Editing a nanobody against a glutaredoxin domain-containing protein

The starting design is a 117-residue nanobody, modelled against the N-terminal helix and a nearby loop of its target, a glutaredoxin domain-containing protein.

Starting design: EVQLVESGGGLVQPGRSLTLSCAASGFISSIDVMGWYRQAPGKQRELVAAITRRFTLYADSVKGRFTISRDNAKNSIYLQMNSLRPEDTALYYCAAGRKDTGAYDYWGQGTQVTVSS

Target: MSEAMVLEHAEASGTDFLIYTGNFCGYCRALKNLLDRNELSYTEYNFDEHDGMRMAVVQVTGHRTVPVVFDLREEQPMFIGGFDETNRYLKKRS

Folding the sequences together gives this model.
Amino acid sequence: MSEAMVLEHAEASGTDFLIYTGNFCGYCRALKNLLDRNELSYTEYNFDEHDGMRMAVVQVTGHRTVPVVFDLREEQPMFIGGFDETNRYLKKRS
Amino acid sequence: EVQLVESGGGLVQPGRSLTLSCAASGFISSIDVMGWYRQAPGKQRELVAAITRRFTLYADSVKGRFTISRDNAKNSIYLQMNSLRPEDTALYYCAAGRKDTGAYDYWGQGTQVTVSS
């Protein structure tokens, strides 16, 4: 159910990352800057622009805050977490 | 209209394998996501695995044991279930969602899998 929406978003994204954001989100800006510095592309869906999307993504991930970050470079969308998790994740990968 | 027909369920012993099949027919050109869900007695229906053209997704409880696959020429998906356990006992449903709905619009009637010694 909620999984269908996230998979559709991942399928439609031709980018390295899929991110979910919201209005007035400082960590979302920090995440975009982090991805840009690493030359990683992303597709963004803003929870405040879509009814019900937040709840679907929370149900899939258990992550209640923005940003919500998925790495799409492998055969399964990999949920990373928010900004801090993504920062650590990118440091571990060359 | 889309119709989904499951097959391959049955009674098996723990540690054995089964393959489930789901064939889609009708106006299938709009289908973007398909998947397997299961419901055990007294429990809520839960994701087992889902597939799109590019991606798969598995429930943690089945990762490494179950594999979803898709045959586009036959408009079918499959669920290979290895190392079956009694807790995998459930009614398994095939589901399909149209593009841009974010939901599963079509459901099969289900096929029973029972894992018991």

Numbering runs sequentially along each chain, without an antibody scheme, and residues are the binder's unless marked as the target's. In CDR2, Thr52, Arg53 and Arg54 gather around target Glu11, while Phe55 spans the helix and loop. The CDR3 backbone hydrogen-bonds to target Glu8, and Tyr104 joins framework Tyr37 and Trp107 at target Met1. All structures and binding effects here come from computation, not measurement.

Is a mutant with valine 33 to tyrosine, aspartate 100 to threonine and glycine 102 to lysine an improvement on the start? No, it is predicted to be a large step backward. Val33 in CDR1 rests against target Ala4 and Leu7, and the other two bond to target Glu8 through their backbones. The mutant has no reliable placement, possibly because larger side chains crowd the helix.

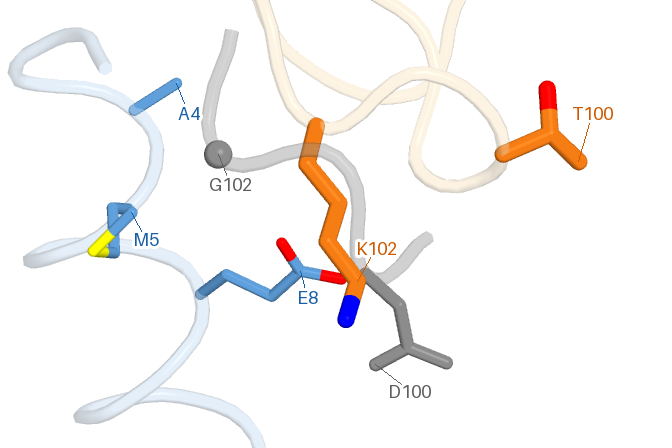
Glycine 102 to lysine and aspartate 100 to threonine, old side chains gray and new orange, with target Ala4, Met5 and Glu8 in blue. Dashes in these pictures mark polar contacts in a single prediction; only those that persist from model to model count as bonds in the text.

Would threonine 52 to tyrosine, tyrosine 58 to leucine and aspartate 100 to arginine disrupt binding? Yes, predicted binding suffers badly, and the start remains the current lead. Thr52 hydrogen-bonds to target Glu11, Tyr58 grazes target Gln76, and the Asp100 backbone holds target Glu8. No convincing complex emerges, and no single edit can be blamed.

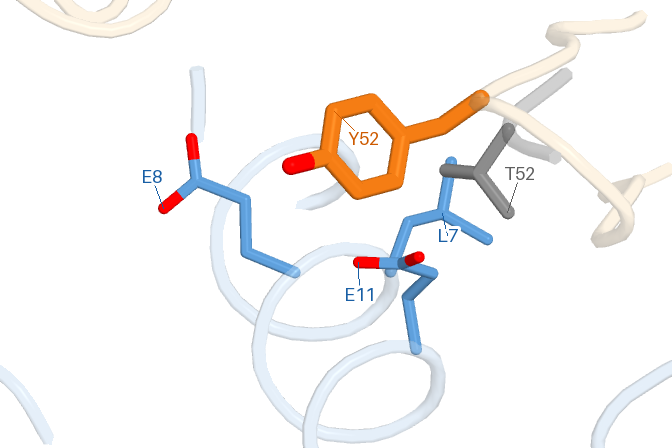
Threonine 52 to tyrosine, with target Leu7, Glu8 and Glu11.

Is phenylalanine 55 to serine a neutral change? No, it is computed to be highly detrimental. The ring lies against target Ala10 and Glu11 in the helix and target Leu72, Glu75, Gln76 and Pro77 in the loop. Small, polar serine probably cannot fill that space, and the binder's placement becomes uncertain.

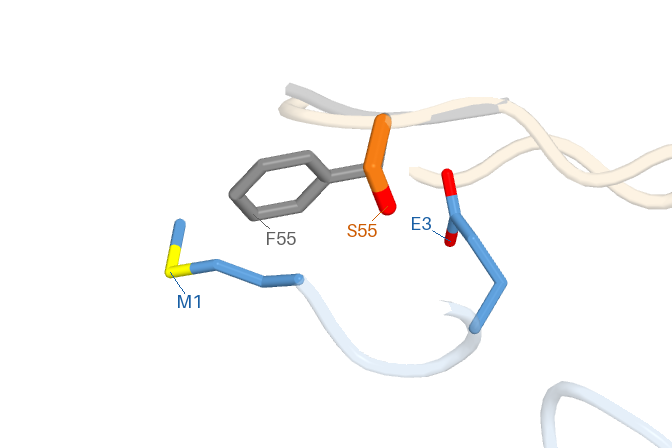
Phenylalanine 55 to serine, the old binder overlaid on the new pose, with target Met1 and Glu3.

How does tyrosine 104 to tryptophan compare with the current lead? It is predicted to outperform it, and the edit is kept. Both rings touch target Met1 and Ala4, but the broader indole may suit this nonpolar patch better. Framework Tyr37 and Arg45 now also press against target Met1, although Tyr37 loses its hydrogen bond to that residue's backbone.

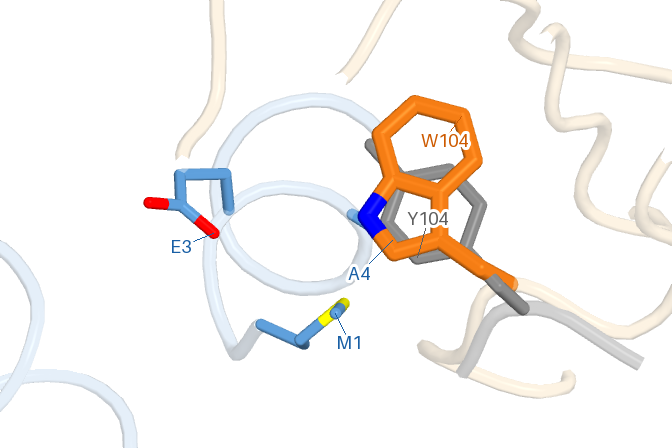
Tyrosine 104 to tryptophan, with target Met1, Glu3 and Ala4.

Do valine 33 to alanine and arginine 53 to glycine make a weaker binder? Yes, a far weaker one in the prediction, with no dependable pose. Val33 touches target Leu7, and Arg53 forms a salt bridge and a backbone hydrogen bond with target Glu11. Lost nonpolar contact or a floppier CDR2 could be responsible.

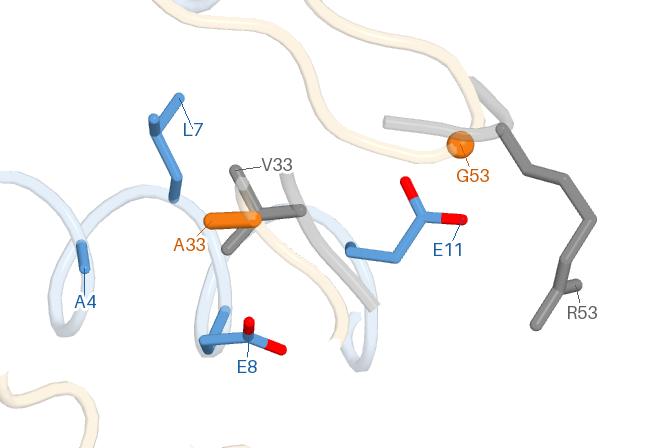
Valine 33 to alanine and arginine 53 to glycine, with target Ala4, Leu7, Glu8 and Glu11.

Is tryptophan 104 to serine an improvement? No, it is a major predicted setback. Tryptophan covers target Met1 and Ala4, whereas serine keeps no consistent hold on the target, and Arg45 also lets go of target Met1. This suggests the patch needs a large side chain.

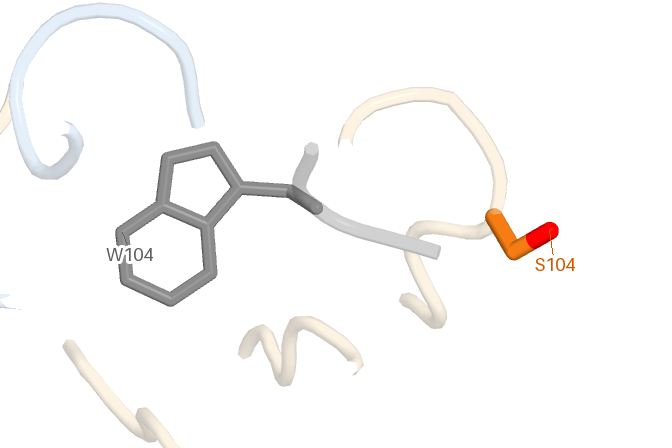
Tryptophan 104 to serine, the old binder overlaid on the new pose, with no target residue near enough to draw.

Would phenylalanine 55 to glutamine and glycine 102 to leucine disrupt binding? Yes, modelled binding is severely disrupted, leaving no trustworthy arrangement. Glutamine removes the ring between the target's helix and loop, while leucine adds bulk where the Gly102 backbone meets target Glu8. Either could do the damage.

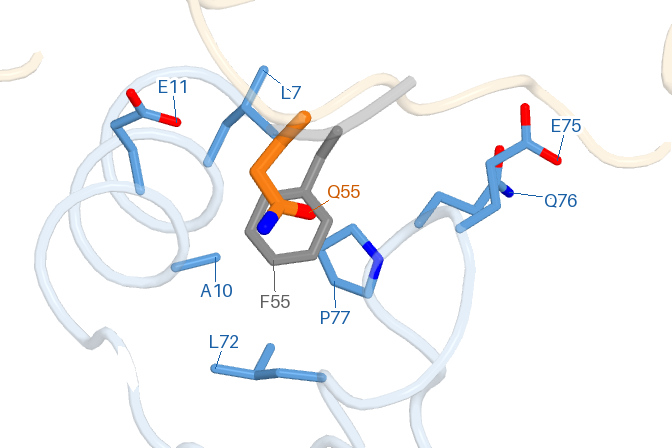
Phenylalanine 55 to glutamine, with target Ala10, Glu11, Leu72 and Pro77.

Is the pairing of arginine 54 to leucine and glycine 102 to histidine neutral? No, it is expected to be very harmful. Arg54 hydrogen-bonds to the backbone of target Ala10, Glu11 and Ser13, which a leucine side chain cannot do, and histidine may obstruct the approach to target Glu8. The mutant finds no clear footing.

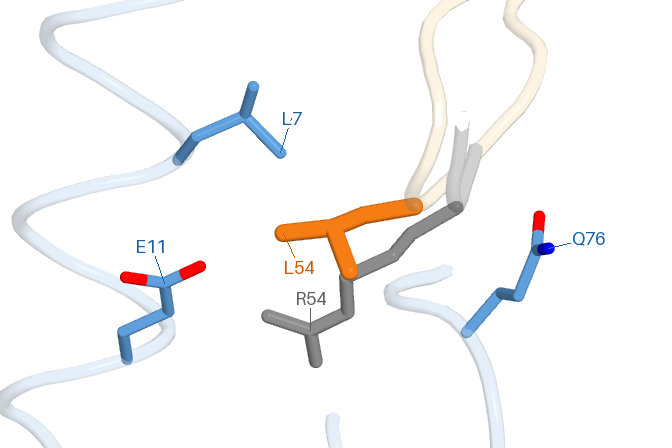
Arginine 54 to leucine, the old binder overlaid on the new pose, with target Leu7, Glu11 and Gln76.

How do arginine 53 to aspartate and alanine 103 to isoleucine affect the binder? The mutant is predicted to outperform the current lead and replaces it. Position 53 keeps its backbone bond to target Glu11 but trades the salt bridge for a nearby like charge, and Ile103 only brushes target Ala4. Those contacts do not explain the gain. It may be indirect, since Trp104 now hydrogen-bonds to the backbone of target Met1 and Leu57 meets target Glu3.

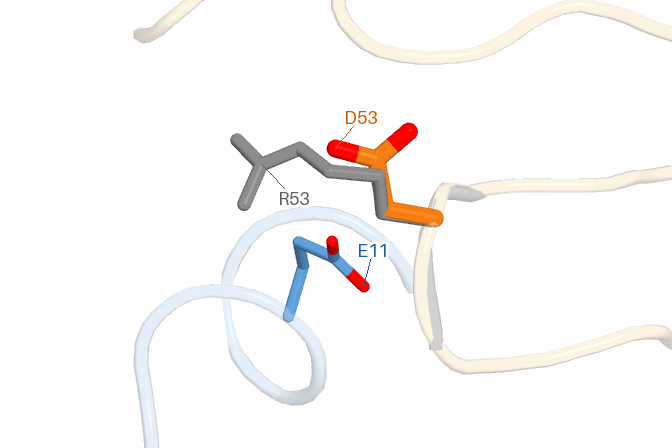
Arginine 53 to aspartate, with target Glu11.

Does threonine 52 to glycine weaken binding? Yes, predicted binding falls sharply, and the pose becomes unreliable. Threonine both touches and hydrogen-bonds to target Glu11. In this lead's CDR2, removing it apparently costs support that nothing else supplies.

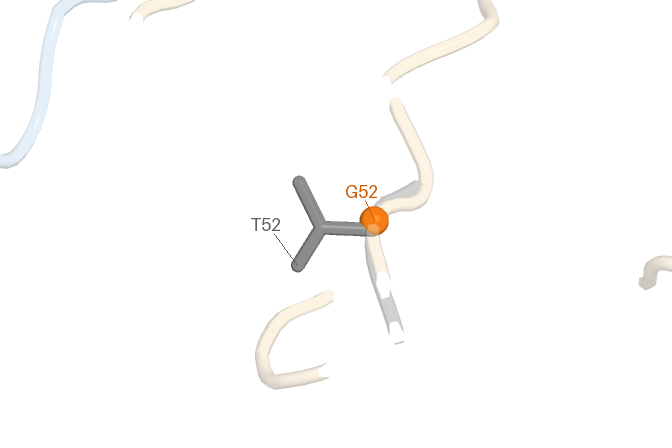
Threonine 52 to glycine, the old binder overlaid on the new pose, with no target residue in drawing range.

Is tyrosine 58 to phenylalanine with glycine 97 to arginine an improvement? No, it is computed to be far worse, with no credible complex. Tyr58 only skims target Gln76, as Gly97 does target Glu8, so lost contacts explain little. Arginine may be too large for the base of CDR3.

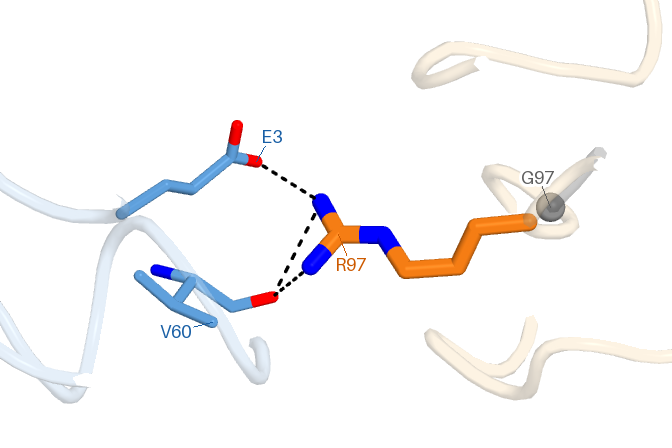
Glycine 97 to arginine, the old binder overlaid on the new pose, with target Glu3 and Val60.

Would valine 33 to glycine, phenylalanine 55 to threonine and threonine 56 to glutamate disrupt binding? Yes, heavily, and the prediction offers no firm placement. The edits remove the side chain touching target Leu7 and the ring spanning helix and loop. They also put a possibly repulsive negative charge where the Thr56 backbone pairs with that of target Glu75.

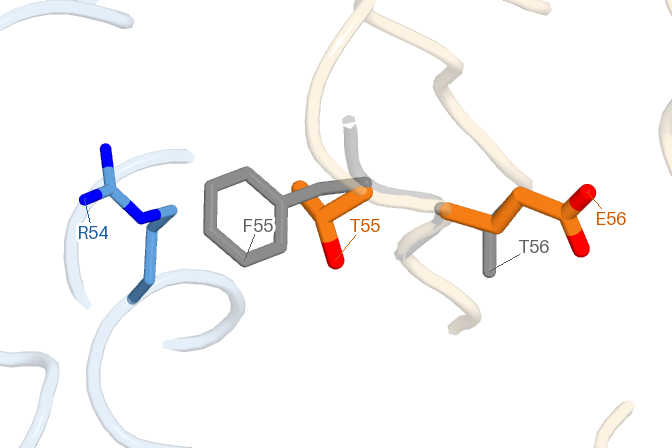
Phenylalanine 55 to threonine and threonine 56 to glutamate, the old binder overlaid on the new pose, with the target's Arg54.

Are threonine 52 to lysine, threonine 56 to tyrosine and glycine 102 to phenylalanine neutral together? No, they are predicted to be strongly detrimental. These small residues hydrogen-bond to target Glu11, Glu75 and Glu8, respectively. Enlarging them all may prevent a close approach, though the pose is too uncertain to tell.

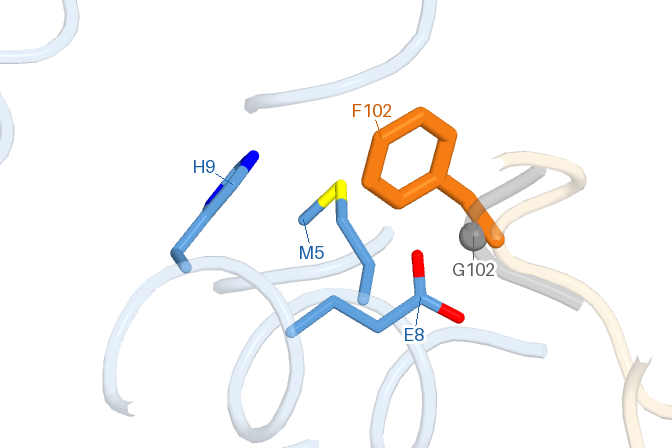
Glycine 102 to phenylalanine, with target Met5, Glu8 and His9.

How does phenylalanine 55 to tyrosine compare with the current lead? It is expected to underperform and is set aside. Tyrosine keeps the ring's contacts and adds a hydrogen bond to the backbone of target Leu72. However, Arg54 loses its bonds to the backbone of target Ala10 and Ser13, so fitting the hydroxyl into this version of CDR2 may cost more than it returns.

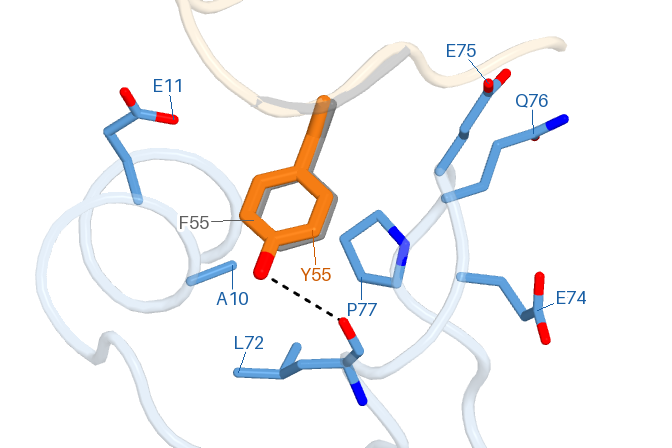
Phenylalanine 55 to tyrosine, with target Ala10, Glu11, Leu72 and Pro77.

Does threonine 56 to valine make a weaker binder? No, predicted binding is about the same, and the current lead keeps threonine. Similarly sized valine preserves the backbone-to-backbone bond with target Glu75 and adds some contact with that residue. The threonine hydroxyl seems dispensable.

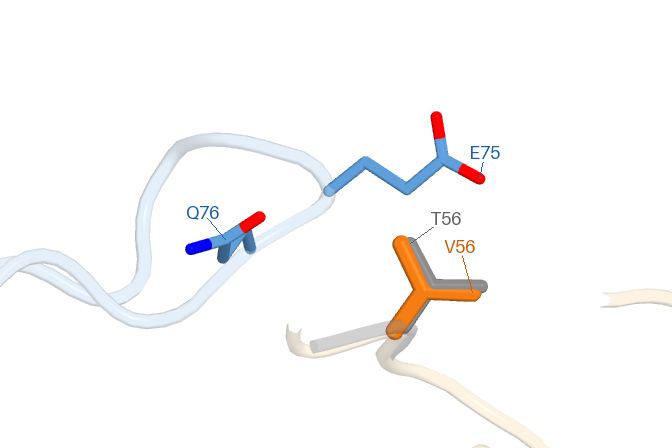
Threonine 56 to valine, with target Glu75 and Gln76.

Is arginine 54 to glutamate an improvement? No, it is modelled as a large step backward, without a settled pose. Arginine can donate hydrogen bonds to the backbone of target Ala10, Glu11 and Ser13, at the helix's end. A glutamate side chain cannot, and this acidic surface probably repels it.

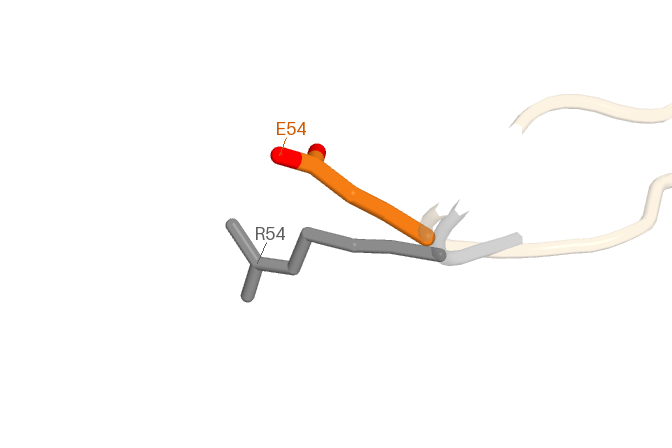
Arginine 54 to glutamate, the old binder overlaid on the new pose, with no target residue close enough to show.

Would leucine 57 to isoleucine and aspartate 100 to isoleucine disrupt binding? Yes, computed binding drops steeply, and no reliable complex forms. Leu57 lies against target Glu3 and Leu7, while the Asp100 backbone bonds to target Glu8. Isoleucine branches close to the backbone and might distort either site.

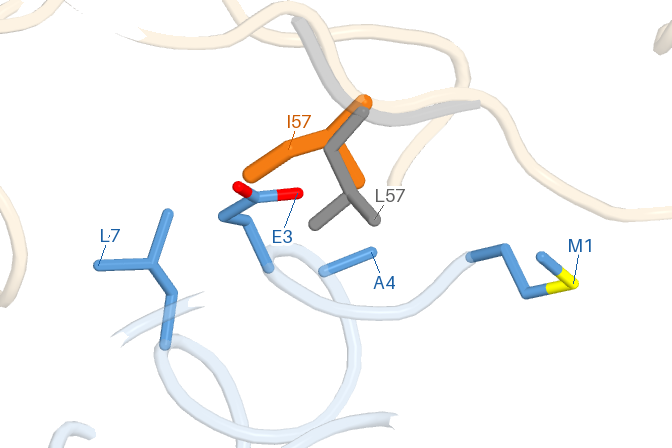
Leucine 57 to isoleucine, the old binder overlaid on the new pose, with target Met1, Glu3, Ala4 and Leu7.

Are threonine 52 to glycine, phenylalanine 55 to tyrosine and glycine 97 to alanine neutral together? No, they are predicted to be beneficial, and all are carried forward. Gly52 gives up the hydrogen bond to target Glu11, but Tyr55 now bonds to that residue through its own backbone, and also to the backbone of target Leu72. Ala97 only grazes target Ala4 and Glu8. Elsewhere, Val33 gains contact with target Ala4 and Leu57 with target Pro77, and the Thr101 backbone bonds to target Glu8, though Arg54 loses some bonds.

The edits at 52 and 55 each hurt alone. Glycine may make room for the tyrosine-bearing loop to settle, but the contribution of Ala97 cannot be separated out.

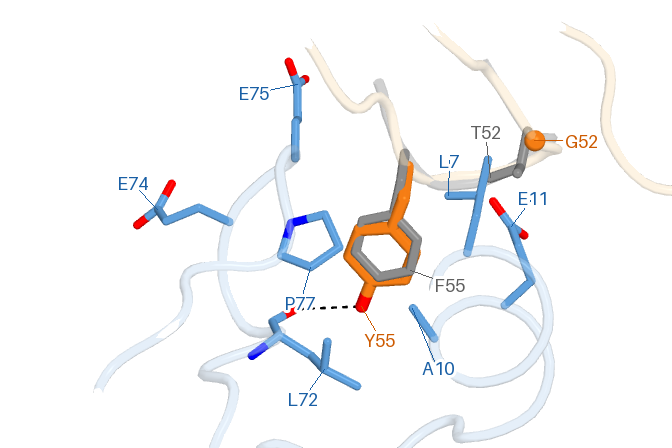
Phenylalanine 55 to tyrosine and threonine 52 to glycine, with target Leu7, Glu11, Leu72 and Pro77.

How do tyrosine 55 to leucine and tryptophan 104 to phenylalanine compare with the current lead? They are predicted to fall far short, leaving the placement in doubt. Both replacements are hydrophobic but smaller, and neither side chain can hydrogen-bond to the backbone of target Leu72 or Met1. Nonpolar character alone appears insufficient at one or both sites.

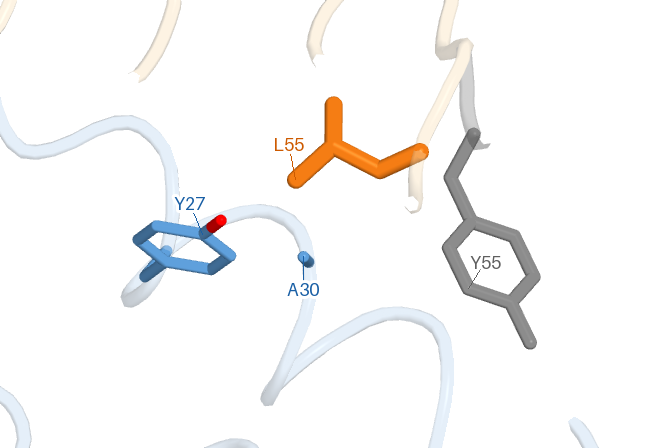
Tyrosine 55 to leucine, the old binder overlaid on the new pose, with target Tyr27 and Ala30.

The best design overall carries Gly52, Asp53, Tyr55, Ala97, Ile103 and Trp104. It is predicted to bind far better than the start, with a confidently modelled interface.

Final design: EVQLVESGGGLVQPGRSLTLSCAASGFISSIDVMGWYRQAPGKQRELVAAIGDRYTLYADSVKGRFTISRDNAKNSIYLQMNSLRPEDTALYYCAAARKDTGIWDYWGQGTQVTVSS

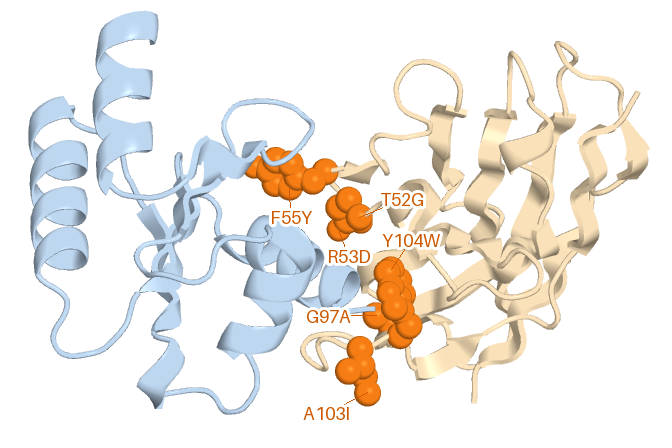
The whole final complex, target pale blue and binder pale orange, with side chains that differ from the start as orange spheres.

For this target, the predictions favor two aromatic anchors: tryptophan at 104 over target Met1 and Ala4, and a ring at 55 between the target's helix and loop. Phenylalanine suits 55 alongside Thr52, while tyrosine does better in combination with Gly52 and Ala97. They also favor keeping Arg54 near target Glu11, Val33 and Leu57 against target Leu7, and the backbone bonds from CDR3 to target Glu8 and from position 56, either threonine or valine, to target Glu75.

The predictions argue against shrinking the anchors or placing an acid at 54. Bulk at 52, 97 or 102 also looks risky, although that evidence, like the case for Val33 and Leu57, comes only from combined edits. Charge alone is a poor guide, since Asp53 is tolerated beside target Glu11. What this acidic surface appears to reward is close aromatic fit supported by backbone hydrogen bonds.